Designing an antibody Fv against a MazF family regulator

An arginine on a strand, just past a loop bearing two adjacent aspartates, marked the site on this target, a MazF family transcriptional regulator from Actinomycetes. Every structure and binding effect described here was predicted by computation, and none was measured.

Target sequence: MKRGEIWTLDDGRSVLVISLDGLEGAYGAVLAIALHPAGRFPDTAMSVTIEEPLPCTAVAVNVQQLRTTRFEEAKLHGSVDAATLARVGQALRAVLDL

Starting Fv: VH: EVQLVQSGAEVKKPGSSVKVSCKASGYTLTIGMIHWVRQAPGQSLEWIGYIKLRSGKADYNQKFKNRATLTVDNPTNTAYMELSSLRSEDTAFYYCVNQQWEGYYWGQGTLVTVSS VL: DIQLTQSPSTLSASVGDRVTITCRASESDLFESDWTLTWFQQKPGKAPKLLMYAVSFLESGVPSRFSGSGSGTEFTLTISSLQPDDFATYYCQQDWDYRLSFGQGTKVEVK

Modelled complex:
Amino acid sequence: MKRGEIWTLDDGRSVLVISLDGLEGAYGAVLAIALHPAGRFPDTAMSVTIEEPLPCTAVAVNVQQLRTTRFEEAKLHGSVDAATLARVGQALRAVLDL
Amino acid sequence: EVQLVQSGAEVKKPGSSVKVSCKASGYTLTIGMIHWVRQAPGQSLEWIGYIKLRSGKADYNQKFKNRATLTVDNPTNTAYMELSSLRSEDTAFYYCVNQQWEGYYWGQGTLVTVSS
Amino acid sequence: DIQLTQSPSTLSASVGDRVTITCRASESDLFESDWTLTWFQQKPGKAPKLLMYAVSFLESGVPSRFSGSGSGTEFTLTISSLQPDDFATYYCQQDWDYRLSFGQGTKVEVK
Repeated sequence: MKRGEIWTLDDGRSVLVISLDGLEGAYGAVLAIALHPAGRFPDTAMSVTIEEPLPCTAVAVNVQQLRTTRFEEAKLHGSVDAATLARVGQALRAVLDL
Repeated sequence: EVQLVQSGAEVKKPGSSVKVSCKASGYTLTIGMIHWVRQAPGQSLEWIGYIKLRSGKADYNQKFKNRATLTVDNPTNTAYMELSSLRSEDTAFYYCVNQQWEGYYWGQGTLVTVSS
Repeated sequence: DIQLTQSPSTLSASVGDRVTITCRASESDLFESDWTLTWFQQKPGKAPKLLMYAVSFLESGVPSRFSGSGSGTEFTLTISSLQPDDFATYYCQQDWDYRLSFGQGTKVEVK
């Protein structure tokens, strides 16, 4: 799992990995935000519309710690582009007051 | 559009078993899980367990652990719930439920009636 | 396992009323349990239908008169102006480590 990747987990949830690359090796876990179906959320400072690799909305307040074992049966869709990842980073900074 | 289509209603005698099927149609599930939930007439919802579609791993509500068996047939995208040692209290609608994203989507339900 | 308790169990209301249904969880996980709170609507003889997910997000096709809020162990479903189609039973649900828990239901019926 790498920062910026979108995965569908073994229970059908989809997530965007947001943590520093290599964290999964050090702690056996990553940080991710839950994703929602496209078109269901208004654009805000805390939500980001994503077109590729999977149409969805990322809601920055919905941060979860996920063990790497949650990804063993998961499907990788690809990575968001750098511009999208930057918008997600700004939403996370807003939520975290950074 | 995802649809979960369940097998038809069943009438069973006490002490027998029932096996309910749940087929995903309109797409192929390559990952995810199916939950099984029942509702006795006029009662609330009761979780039975889940099965992961790819691995076939299952977990159960402790109440059903010794009587329920959840299986999946990957080639047909079909999940099964078998309940053994049936009692009259097991008369209920049985539902399969699939999680997609943060949402849960239900099959139409299967009425299982247990009567002597 | 998480236990969910809804209140009230039955609610009598008229068309146009504001209706509030409460769901209380026996415990909370700030990172996962708050985001897994789901509301279903069920009409007699039909399967439960997804109404809201992740506490406050409407399912497609659900009217904007429905809203949800809450965090921790306390969650609410509100219908701002009850319509004839809204007389039904409402259930809250959470998952924890894939295991599902359901509230006992709240029946909204004609006054």

Numbering runs sequentially along each chain. Binder residues carry HC (heavy chain) or LC (light chain), and unprefixed residues belong to the target.

In the starting model that arginine, R13, formed a salt bridge with LC D95, while D10 paired with HC K52 and R40 with LC E59. Each round altered the parent sequence, meaning the best design up to that point.

1. LC Y98V ranked lower than the starting Fv. The tyrosine in CDR-L3 had hydrogen-bonded to D10 and lain against D10, D11 and R70. Valine lacks both its hydroxyl and its reach, which may explain why the variant could not be placed reliably on the target.

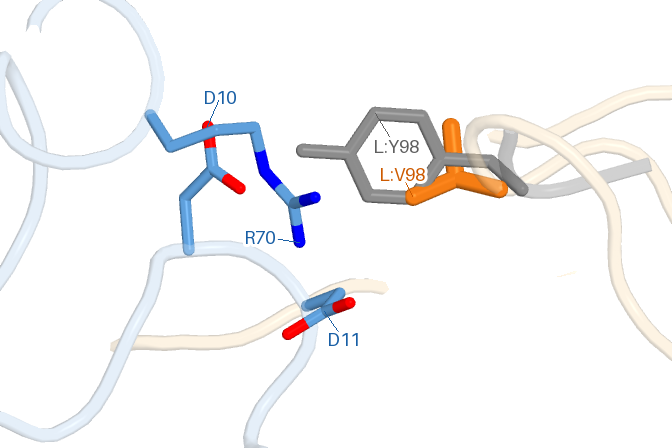
LC Y98V, with the old side chain in gray, the new one in orange and target residues D10, D11 and R70 in blue. These views use one predicted model apiece and draw its polar contacts as dashes; the discussion ignores those that don't recur across predictions.

2. Together, HC G32K, HC S55D, LC E32D and LC F57Y ranked lower, and the binding mode was uncertain. HC S55 had hydrogen-bonded to E73, which an aspartate might repel, and LC F57 had rested against H36, F41 and V59. No single change could be blamed.

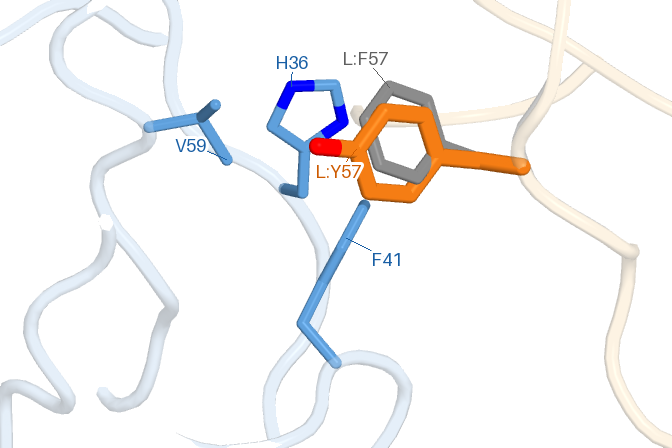
LC F57Y, laid onto the earlier design's pose, with target H36, F41 and V59.

3. HC M33Y ranked far lower. The flexible CDR-H1 methionine had fitted against D11, where a rigid ring may have been too bulky, though no dependable model emerged to show this.

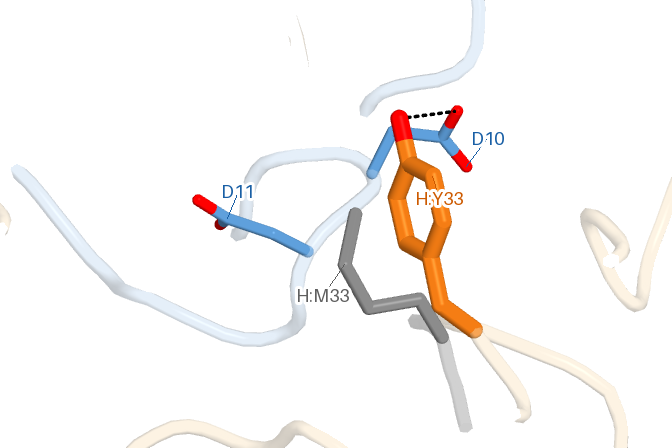
HC M33Y beside target D10 and D11.

4. LC F31L, LC T36A, LC Y53F and LC Y98D left the ranking about level. The aspartate put negative charge near D10 and D11 in place of a hydrogen bond. New contacts, from LC L31 to Q65 and HC Y105 to R40, may have compensated. The parent sequence stayed.

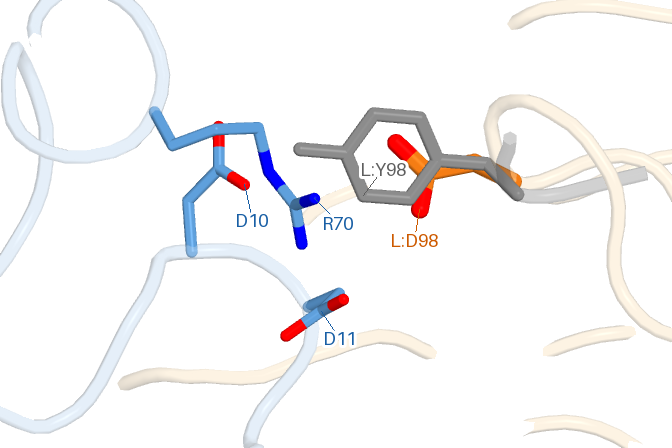
LC Y98D with target D10, D11 and R70.

5. With HC K52M, HC S55D, LC T36I and LC Y53D, the design ranked far lower and had no trustworthy placement. CDR-H2 gave up the charge that paired with D10 and gained an acid where it had met E73, plausibly a poor match for this acidic patch.

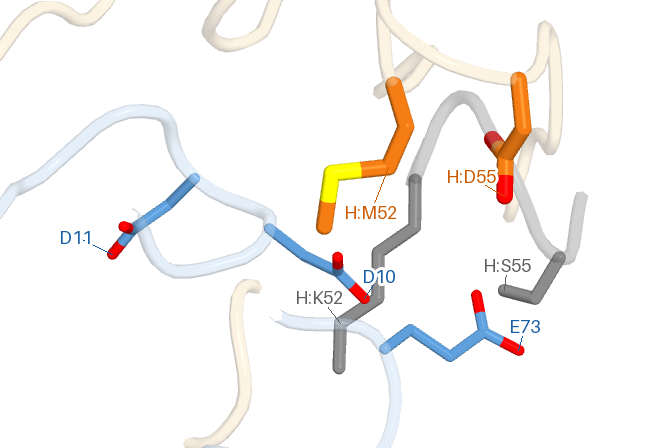
HC K52M and HC S55D with target D10, D11 and E73.

6. A far lower rank followed HC K52P, HC W101F, LC F57A and LC D95R. These removed the salt-bridge partners of D10 and R13 and shrank two aromatic side chains, including the CDR-H3 tryptophan nestled among S14, L35, H36, P37, L54 and C56. The complex was too uncertain to interpret further.

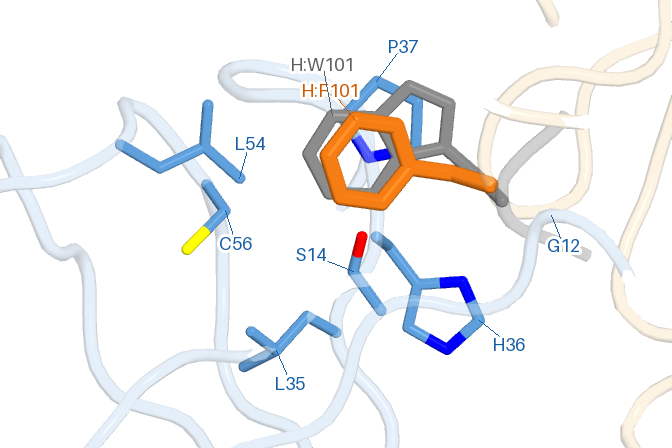
HC W101F among target G12, S14, L35, H36, P37, L54 and C56.

7. HC S55G alone ranked far lower, with no convincing bound arrangement. Glycine removed the hydroxyl that bonded to E73, but round 4 had lost that bond without a net penalty, so added flexibility in CDR-H2 may have mattered more.

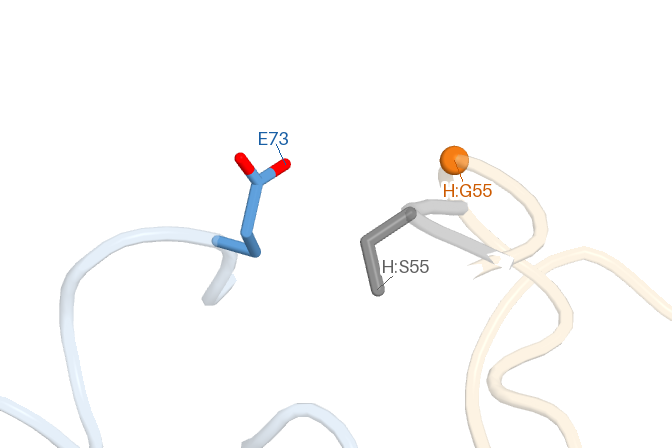
HC S55G next to target E73.

8. LC V55A ranked far higher and became the parent sequence. Neither side chain at this CDR-L2 position made lasting contact with the target, so the effect was presumably indirect. Elsewhere, HC R54 gained a salt bridge to D10, HC Y105 bonded to R40, and LC F57 traded H36 for V61. The smaller residue may have let the loops settle differently.

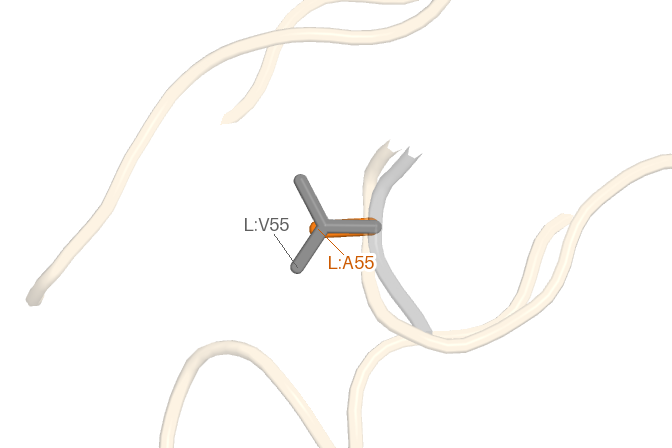
LC V55A, with the old binder laid onto the new pose and no target residue near enough to draw.

9. On this new parent, LC T36Y ranked far lower. The CDR-L1 threonine had only grazed R13 and R70, whereas tyrosine leaned on R13 and hydrogen-bonded to R70. However, HC R54 lost its links to D10 and E73, and HC Y105 lost R40, which perhaps outweighed the local gain.

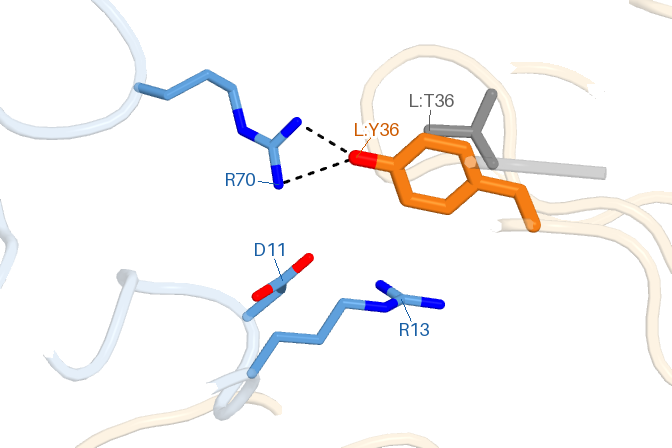
LC T36Y with target D11, R13 and R70.

10. The combination of HC K52L, HC K57S, LC L30E and LC A54F ranked far lower. The phenylalanine reached A34 and N62, but the lysines' salt bridges to D10 and E73 disappeared, as did the backbone hydrogen bond from LC L30 to Q65. The added contacts apparently could not make up for these losses.

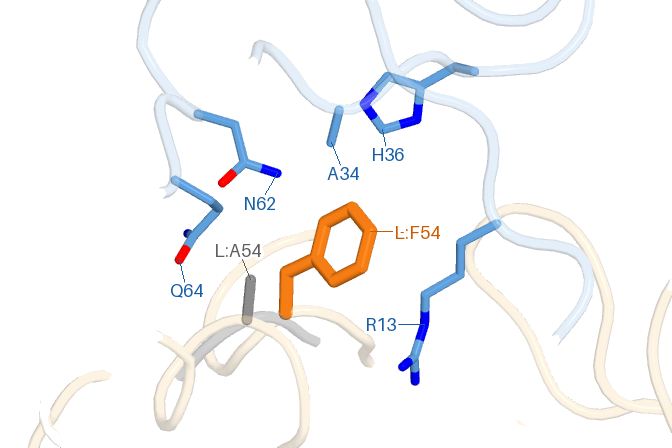
LC A54F with target R13, A34, H36, N62 and Q64.

11. HC R54P, HC Q100G, LC S60T and LC Y98R ranked higher, and all were carried forward. Proline gave up the HC R54 salt bridge to D10, but LC R98 supplied one where tyrosine had only packed, despite lying near the positive R70. HC I31 also settled against T8, L9 and D10. The credit could not be divided among the changes.

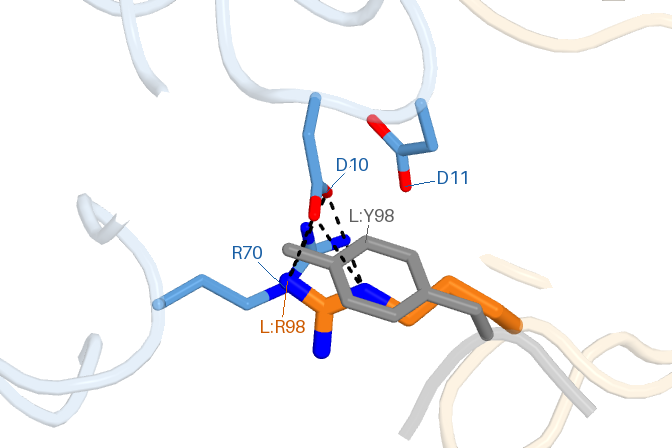
LC Y98R beside target D10, D11 and R70.

12. HC W101M sent the design far lower in rank. Tryptophan had filled the pocket described in round 6 while its backbone hydrogen-bonded to that of G12. Methionine kept none of this and lay against T8 and K75 instead, suggesting that the broad indole ring had held the Fv in position.

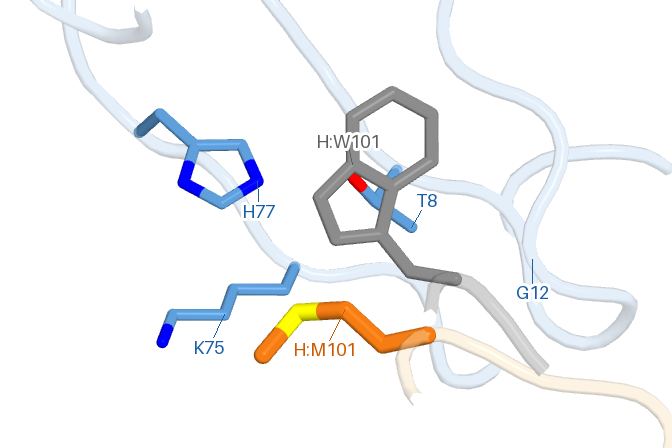
HC W101M, with the old binder laid onto the new pose, near target T8, G12, K75 and H77.

13. HC I34R, HC L53T, HC A58T and LC T36Y ranked higher, giving a new parent sequence. Only the tyrosine touched the target steadily, lying against R13, while neighboring LC W35 gained a backbone hydrogen bond to that arginine. Since the same change had ranked far lower in round 9, its value probably depended on the surrounding sequence.

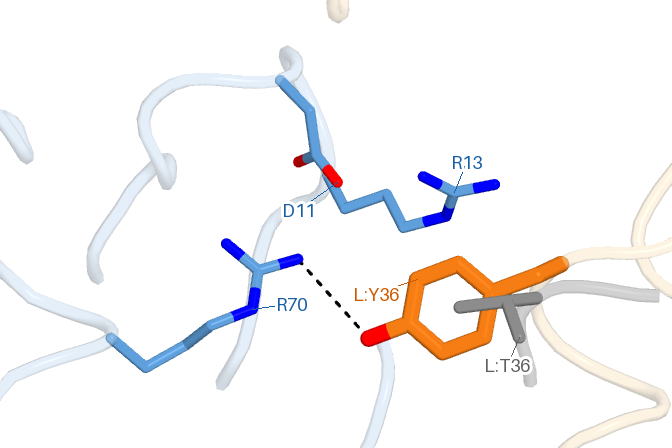
LC T36Y near target D11, R13 and R70.

14. LC E32D made little difference to the rank and was not kept. The shorter CDR-L1 acid still touched Q64 but lost the hydrogen bond to the Q65 backbone, which therefore seemed dispensable.

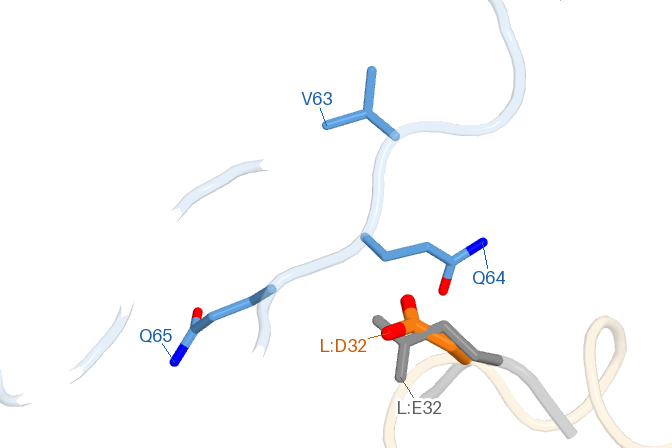
LC E32D alongside target V63, Q64 and Q65.

15. HC G100Q, LC Y36T, LC T60S and LC R98Y, all returns to starting residues, ranked lower. Threonine only brushed R13 where the ring had packed, and a hydrogen bond replaced the LC R98 salt bridge to D10. Either loss could have contributed, even though contacts with Q65, L66 and R67 appeared elsewhere.

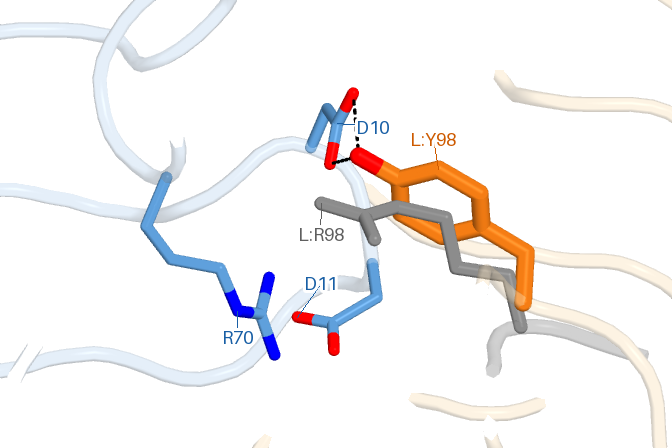
LC R98Y with target D10, D11 and R70.

16. The variant carrying LC E32T, LC W35Y, LC Y36W and LC L58D ranked lower. Threonine lost the bond to Q65, and LC Y35 kept R13, A34 and Q64 as neighbors but lacked the tryptophan's V15 contact and backbone bond to R13. LC W36 still lay on R13, so replacing LC W35 was a plausible, though unisolated, cause.

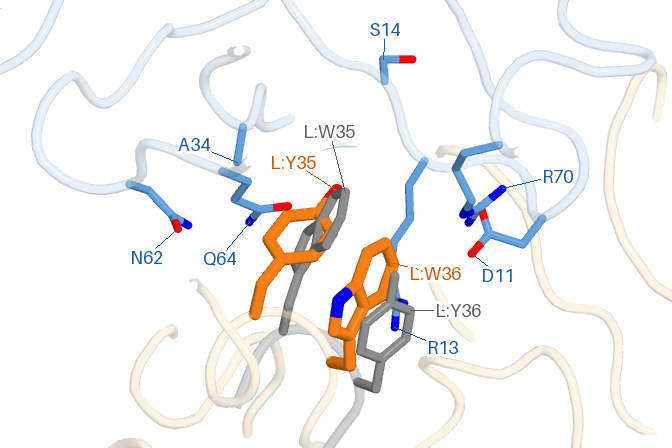
LC W35Y and LC Y36W with target residues including R13, A34 and Q64.

The best design came from round 13 and ranked far higher than the start. It carried HC I34R, HC L53T, HC R54P, HC A58T, HC Q100G, LC T36Y, LC V55A, LC S60T and LC Y98R.

Final Fv: VH: EVQLVQSGAEVKKPGSSVKVSCKASGYTLTIGMRHWVRQAPGQSLEWIGYIKTPSGKTDYNQKFKNRATLTVDNPTNTAYMELSSLRSEDTAFYYCVNQGWEGYYWGQGTLVTVSS VL: DIQLTQSPSTLSASVGDRVTITCRASESDLFESDWYLTWFQQKPGKAPKLLMYAASFLETGVPSRFSGSGSGTEFTLTISSLQPDDFATYYCQQDWDRRLSFGQGTKVEVK

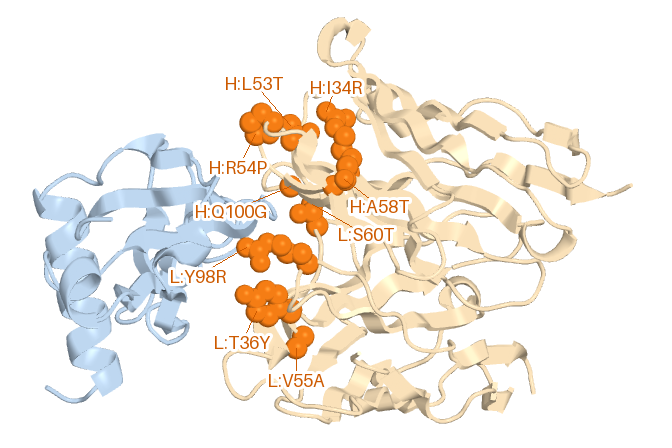
The final complex, with the target in pale blue, the binder in pale orange and side chains that differ from the start as orange spheres.

The predictions favored a binder anchored by HC W101 in the pocket beside G12, with LC W35 and LC Y36 against R13 and LC F57 against H36 and F41. Complementary charges surrounded these rings: HC K52, HC K57 and LC R98 met the acidic D10 and E73 patch, while LC D95 and LC E59 paired with R13 and R40, respectively. Away from direct contact, the small LC A55 was preferred to valine.

The clearest changes to avoid for predicted binding were HC W101M, HC M33Y, HC S55G and LC Y98V, and every combination that removed HC K52 also ranked far lower. Tyrosine at LC position 36 was favored only alongside other changes, so a new contact was best judged together with what shifted across the rest of the interface.